Reshaping a nanobody against an Hpt domain

The target is an Hpt domain-containing protein from an uncultured Eubacterium species. The site is an almost entirely helical surface, where hydrophobic side chains lie among polar and charged ones.

Target sequence: MQIKEFYGVIGSDYQKVFARLCSNAIITKFVKAFLQDESYCNFISEYKKGNLEDAFRAVHMFKGLCLNLGFENLSQSSIEITKALRGGKNDVTPQMIEKLTKDYNFVVENIKNIDD

Starting binder, a 120-residue nanobody: QVQLVESGGGLVQPGGSLRLSCAASGFTFRDYAMSWVRQAPGEGFEWVSSISYSGVTVDGDSAKGRFTTSRDDAKNTLYLQMSNLQPEDTGVYYCATGENWVGPGEYLSWGQGTQVTVSS

Co-folded model of the target and the binder:
Amino acid sequence: MQIKEFYGVIGSDYQKVFARLCSNAIITKFVKAFLQDESYCNFISEYKKGNLEDAFRAVHMFKGLCLNLGFENLSQSSIEITKALRGGKNDVTPQMIEKLTKDYNFVVENIKNIDD
Amino acid sequence: QVQLVESGGGLVQPGGSLRLSCAASGFTFRDYAMSWVRQAPGEGFEWVSSISYSGVTVDGDSAKGRFTTSRDDAKNTLYLQMSNLQPEDTGVYYCATGENWVGPGEYLSWGQGTQVTVSS
Repeated sequence: MQIKEFYGVIGSDYQKVFARLCSNAIITKFVKAFLQDESYCNFISEYKKGNLEDAFRAVHMFKGLCLNLGFENLSQSSIEITKALRGGKNDVTPQMIEKLTKDYNFVVENIKNIDD
Repeated sequence: QVQLVESGGGLVQPGGSLRLSCAASGFTFRDYAMSWVRQAPGEGFEWVSSISYSGVTVDGDSAKGRFTTSRDDAKNTLYLQMSNLQPEDTGVYYCATGENWVGPGEYLSWGQGTQVTVSS
């Protein structure tokens, strides 16, 4: 599928992203590079270890990447976790992790269907 | 406060190579994405490349296959290795940082730039 169709499938506003990046080719490069980003996996790993400061750093960066790429649902689930960890607290619930992981996997799975 | 200082620019013949450096201070460098941006005389800014905090790079079309962006978090330094330089690559090269920013757009801080001149 083409990059515009991808944004439609994940329920995100392609025109907002295009207005900022001004190139289908640039958008596609960054969306495909998302598959190489380690911040999601780093968040999961550090959170499981109880390293809440490192977990916050990872999910905060992940949130920024998702906002930059316009992944609206995944941005929202990462924002909720970022807020729950801000300031050294841990208000994260298992349901919040489950939602993040579901939203992440949906985006990743659909990126693999984008034509070169 | 936040300081970004580019270096390594100069005069080079077409086909030549340069390595640009950007020394960063005043923030936790390892936590930020970094970008290279350039400006030819009388033109707007052109995004060259970005590198995530974890070392994932995305290159603009002008950089494709010729430029390599890397970072050394222990030295708080961003690098741009340029090869096969052409006259079109002439310009001022800036490093920039933003909170989790990737690609062209809004930057929190810029360096002063370093001049690259490719002269036939």

Every structure and every effect on binding described here is computed rather than measured. Numbering runs sequentially along each chain, without an antibody scheme. Each mutant is made from, and compared with, the best design so far, called the parent sequence.

Y53T gives a binder predicted to be far looser than the parent sequence. Tyr53, in CDR2, lies against the target's Ser39 and Met61 and hydrogen-bonds to its Asn42. With threonine there is no reliable model of the complex, probably because so short a side chain cannot span those residues.

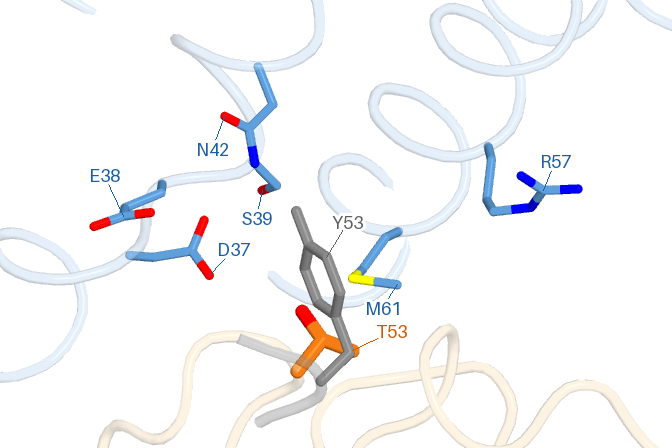
Y53T near target Ser39, Asn42 and Met61, with the old side chain gray, the new one orange and target residues blue. These views use one predicted model apiece and draw its polar contacts as dashes; some don't hold up in repeat predictions, and the text doesn't count them.

In the V102D, P104L mutant, the modelled interaction is greatly weakened. These CDR3 positions normally rest on the target's Phe30 and Ile26, respectively, and the mutant finds no convincing fit. A carboxylate beside a phenyl ring is a plausible culprit, but the two replacements cannot be separated.

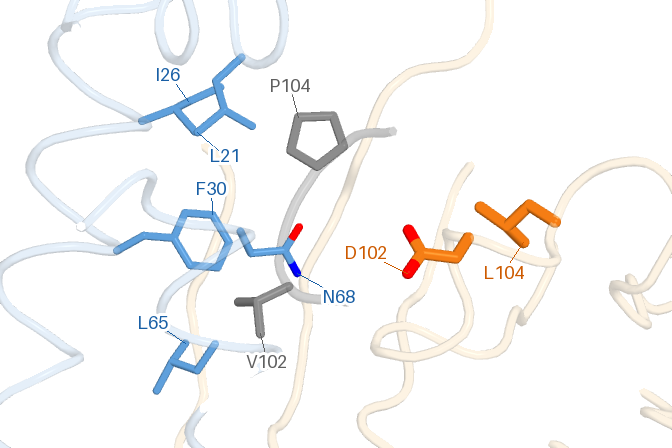
V102D and P104L with target Leu21, Ile26 and Phe30.

The Y53R mutant is expected to lose much of its affinity. Arginine has the length that threonine lacks, yet this binder cannot be placed with confidence either. I infer that the target surface around Ser39 and Met61 prefers tyrosine's neutral ring and hydroxyl, and that reach alone is insufficient.

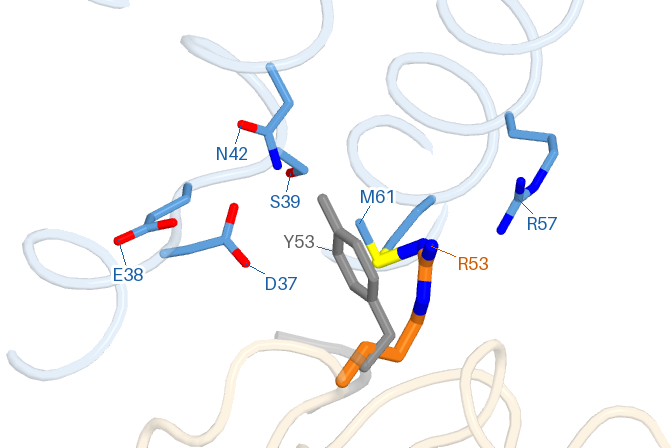
Y53R with target Ser39, Asn42, Arg57 and Met61.

Modelling suggests that with V56I, D59N, N100H and G103E the binder loses affinity heavily. In the parent, Val56 meets target Gln36, the backbones of Asp59 and Asn100 bond to target Lys29 and Asn68, and Gly103 just grazes target Phe30. The mutant has no dependable binding mode. Again an acid arrives near Phe30, though any of the four changes could contribute.

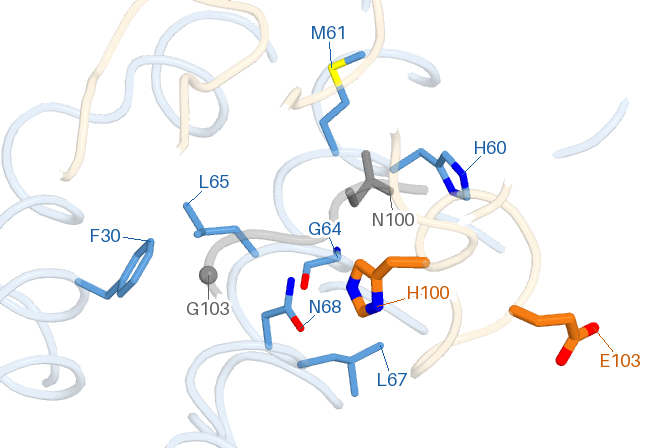
N100H and G103E with target Phe30, Leu65 and Asn68.

Swap in D31Q and V58W and the binder ends up much weaker in the prediction. Asp31, in CDR1, forms a salt bridge with target Arg57, while Val58 fits against target Lys29 and Phe30. Glutamine gives up the charge and tryptophan may crowd the valine's space, but no trustworthy structure emerges to show which matters.

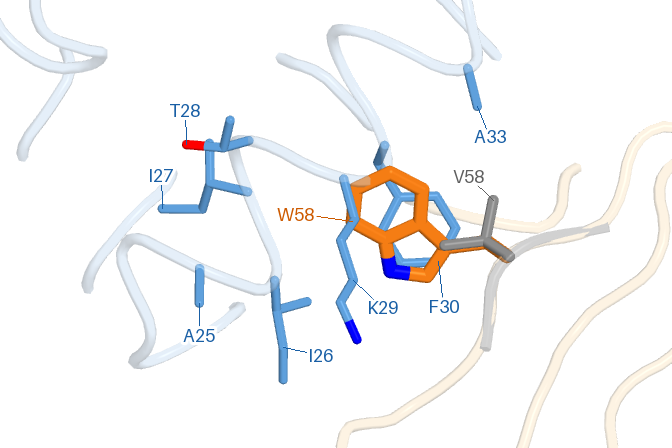
V58W with target Ile26, Lys29, Phe30 and Ala33.

Y53L with V102K is predicted to bind far more loosely than the parent sequence. Leucine cannot make tyrosine's hydrogen bond to target Asn42, and lysine brings a charge to where valine touches target Phe30. Either could explain why the binder's position becomes uncertain. The starting design remains the parent.

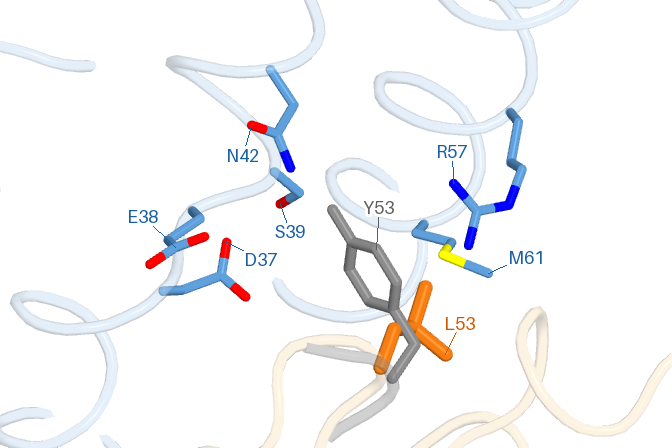
Y53L with target Ser39, Asn42 and Met61.

In the G103W mutant, the computed interaction is strengthened. Where glycine hardly reaches target Phe30, tryptophan lies against Leu21, Ile27, Phe30, Asn68 and Leu69 of the target and hydrogen-bonds to the Asn68 backbone. Covering this largely hydrophobic patch probably accounts for the gain, and the mutant becomes the parent sequence.

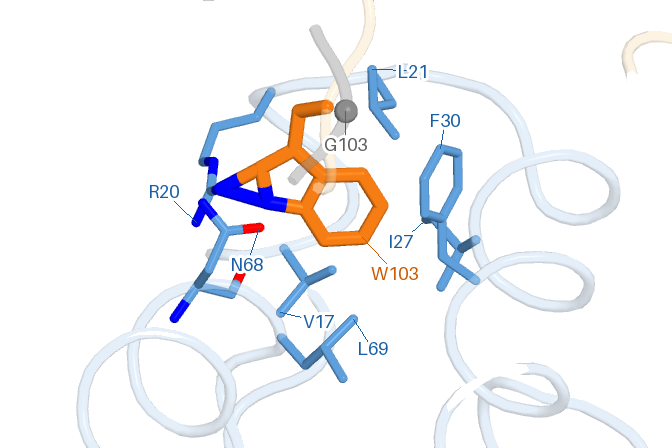
G103W with target Leu21, Ile27, Phe30, Asn68 and Leu69.

The N100Y mutant is expected to keep roughly the parent's affinity. Asn100 in CDR3 leans on target Asn68, whereas tyrosine hydrogen-bonds to target His60 and lies over Met61 and Gly64. This looks like an even exchange, and the replacement is not kept.

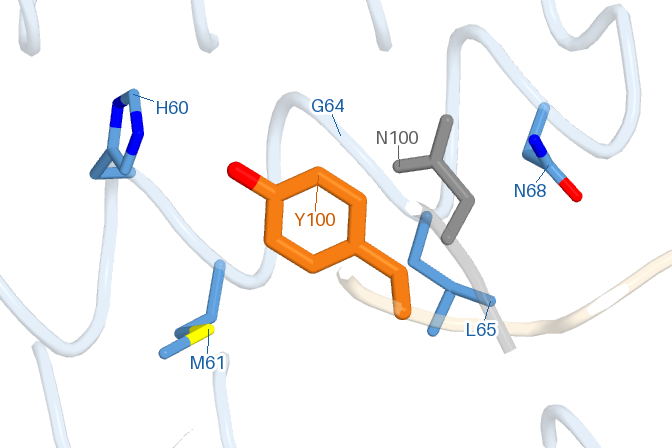
N100Y with target His60, Met61, Gly64 and Asn68.

Modelling suggests that with Y32M, D59L, W101Y and P104F the binder gains affinity. Position 32 has no persistent target contact before or after, and position 59 keeps its backbone bond to target Lys29. Trp101 sits on the target's Phe30, Ala33 and Leu65, but Tyr101 turns to its His60 and Met61, hydrogen-bonding to the histidine. Phe104 retains proline's contacts with target Ile26 and Phe30, adding Leu21 and a backbone bond to Asn68. Meanwhile binder Trp103 picks up target Ala33 and Leu65, and framework Trp47 picks up Ile26. No single replacement can take the credit, and all four go forward.

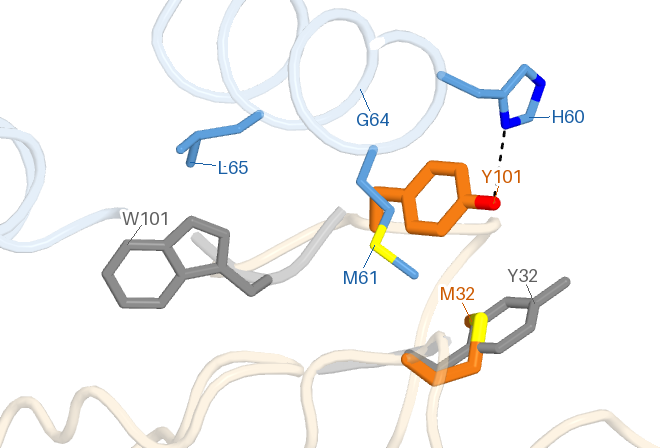
W101Y and Y32M with target His60, Met61, Gly64 and Leu65.

Swap in N100D and the predicted binding ends up far weaker. Neither residue holds a steady target contact here, so direct contacts do not explain it. The binder shifts, however, with Tyr101 losing its bond to target His60 and Phe104 leaving target Ile26. Perhaps the new charge disturbs the loop. Asn100 stays.

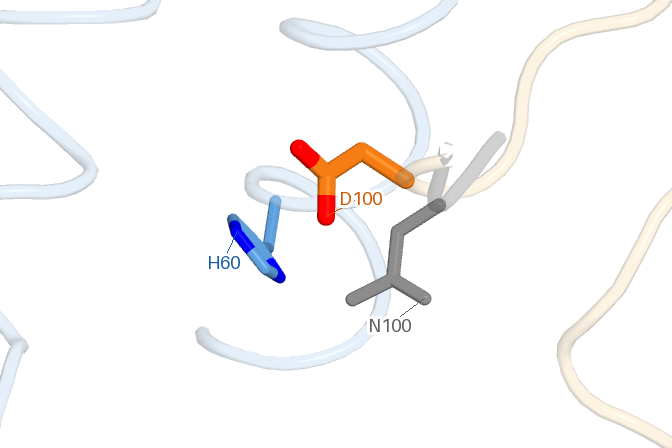
N100D with target His60.

W103T is predicted to bind more tightly than the parent sequence. Trp103 covers the target's Phe30, Ala33, Phe34 and Leu65, while threonine merely brushes Asn68. But binder Tyr101 now leaves target His60 for much of the vacated surface, hydrogen-bonding to the backbone of Phe30 and Phe34. Binder Asn100 gains a bond to the target's Gly64 backbone and a contact with Leu65. In CDR2, Ser54 reaches target Glu38 as Ser50 releases Phe30. The smaller residue seems to let its neighbours settle better, and this becomes the parent sequence.

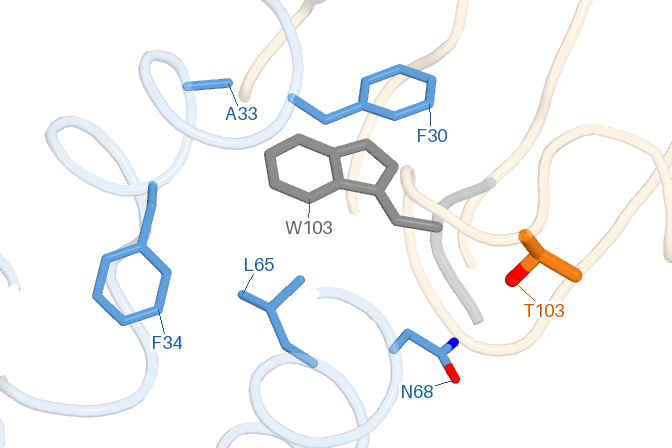
W103T with target Phe30, Ala33, Phe34, Leu65 and Asn68.

In the Y101L mutant, the modelled interaction is severely weakened, and no clear docking survives. Leucine is hydrophobic, but it cannot make tyrosine's bonds to the target backbone, and it probably fills the space between target Phe30, Ala33 and Leu65 less well than a ring.

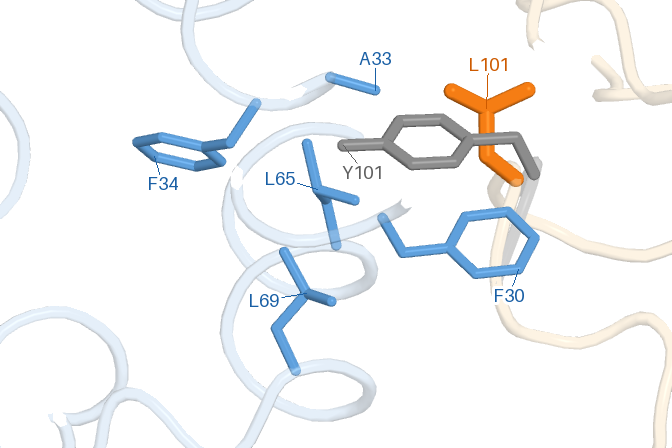
Y101L with target Phe30, Ala33, Phe34 and Leu65.

The N100F mutant is expected to lose a great deal of affinity. Asn100 now hydrogen-bonds to target Asn68 and the Gly64 backbone. A phenyl ring can do neither, and the complex becomes ill-defined. Tyrosine is tolerated in an earlier parent, so either its hydroxyl matters or the rearranged loop has less room.

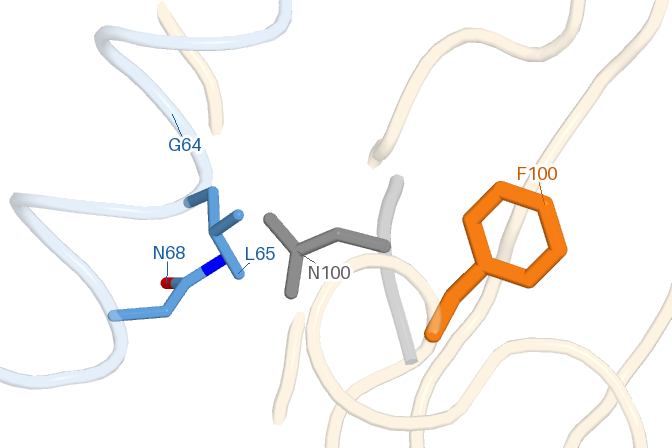
N100F with target Gly64, Leu65 and Asn68.

Modelling suggests that with L59I the binder retains about the same affinity. Position 59 bonds to target Lys29 through its own backbone, which isoleucine presumably offers equally well. The close approach of binder Arg30 to the like-charged target Arg57 disappears, without evident benefit. The parent keeps Leu59.

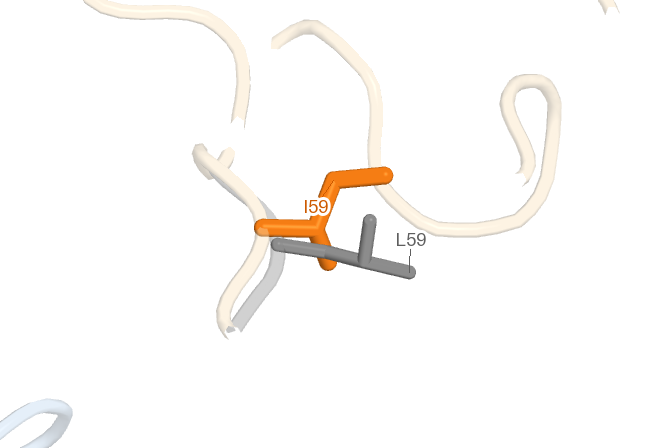
L59I, with no target residue near enough to be drawn.

Swap in D31S and F104A and the binder ends up far weaker by prediction, with no credible placement. Serine cannot form the salt bridge to target Arg57, and alanine is probably too small to cover target Leu21, Ile26 and Phe30. How the loss divides between them is unknown, and neither is kept.

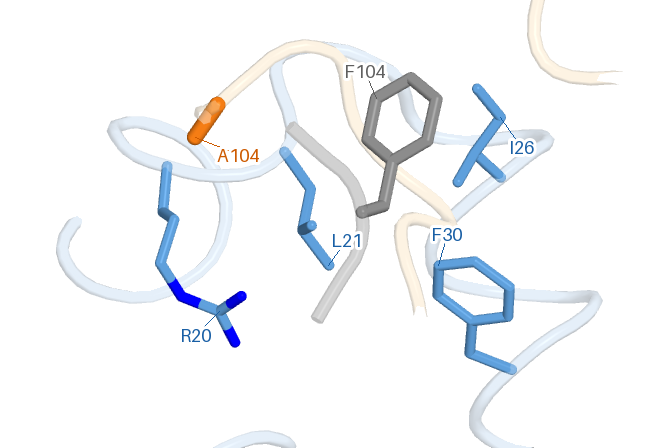
F104A with target Leu21, Ile26 and Phe30.

V56I with Y101F is predicted to be much looser than the parent sequence, and its bound geometry is uncertain. Phenylalanine keeps the ring but lacks the hydroxyl for bonding to the backbone of target Phe30 and Phe34. That fits the Y101L result, although the larger isoleucine beside target Gln36 may also cost something. The parent is unchanged.

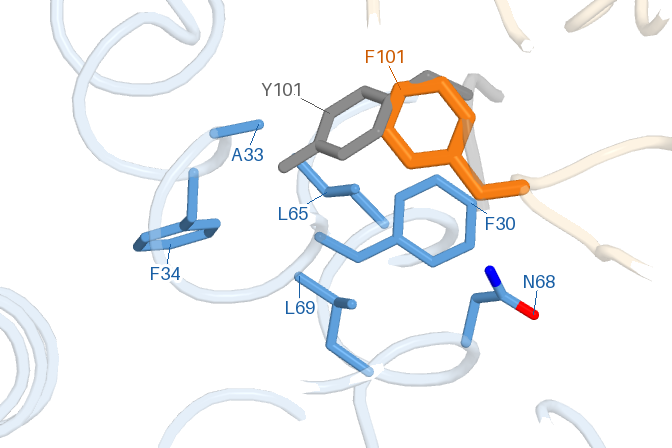
Y101F with target Phe30, Ala33, Phe34 and Leu65.

In the L59S, F104L mutant, the computed interaction is strengthened. Ser59 keeps the backbone bond to target Lys29, and Leu104 touches target Leu21, Ile26 and Phe30 just as phenylalanine does, so the contacts leave the gain unexplained. Serine may suit solvent better, or leucine may fit more comfortably. Both are carried forward.

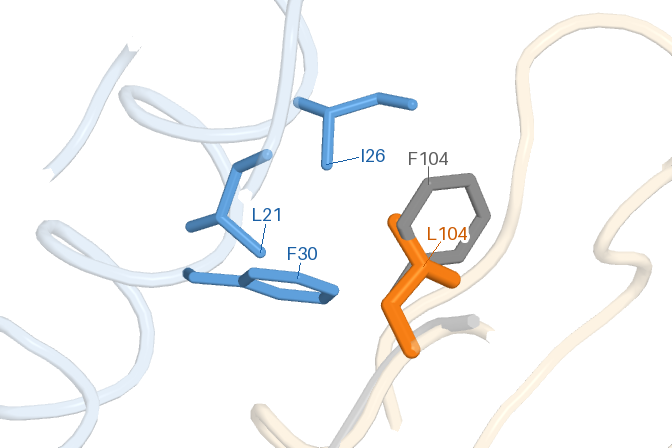
F104L with target Leu21, Ile26 and Phe30.

That mutant is the best design overall, with a confidently modelled interface and predicted binding far better than at the start. It carries Y32M, D59S, W101Y, G103T and P104L.

Final sequence: QVQLVESGGGLVQPGGSLRLSCAASGFTFRDMAMSWVRQAPGEGFEWVSSISYSGVTVSGDSAKGRFTTSRDDAKNTLYLQMSNLQPEDTGVYYCATGENYVTLGEYLSWGQGTQVTVSS

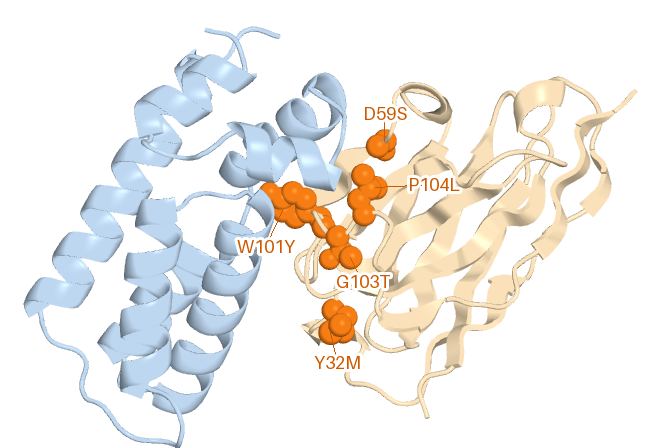
The final complex, with the target pale blue, the binder pale orange and side chains that differ from the start as orange spheres.

For this target, the predictions favor hydrophobic cover over Phe30 and its neighbours Leu21 and Ile26, supplied by binder Trp47, Val58, Val102 and Leu104. They favor tyrosine at binder position 101, where it both packs and bonds to the target backbone, and asparagine at 100 facing target Gly64 and Asn68. Position 103 depends on context: tryptophan improves on glycine, but threonine does better in the loop that carries Tyr101. Around this core, keep binder Tyr53 against target Ser39, Asn42 and Met61, and the acids Asp31 and Asp61 opposite target Arg57 and Lys29. Position 59 works through its backbone and accepts varied side chains.

The predictions argue against replacing either Tyr53 or Tyr101, and against aspartate or phenylalanine at 100. Less certainly, since these changes come only in combination, they also argue against charges at 102 or 103, extra bulk at 56 or 58, alanine at 104 and loss of the acid at 31.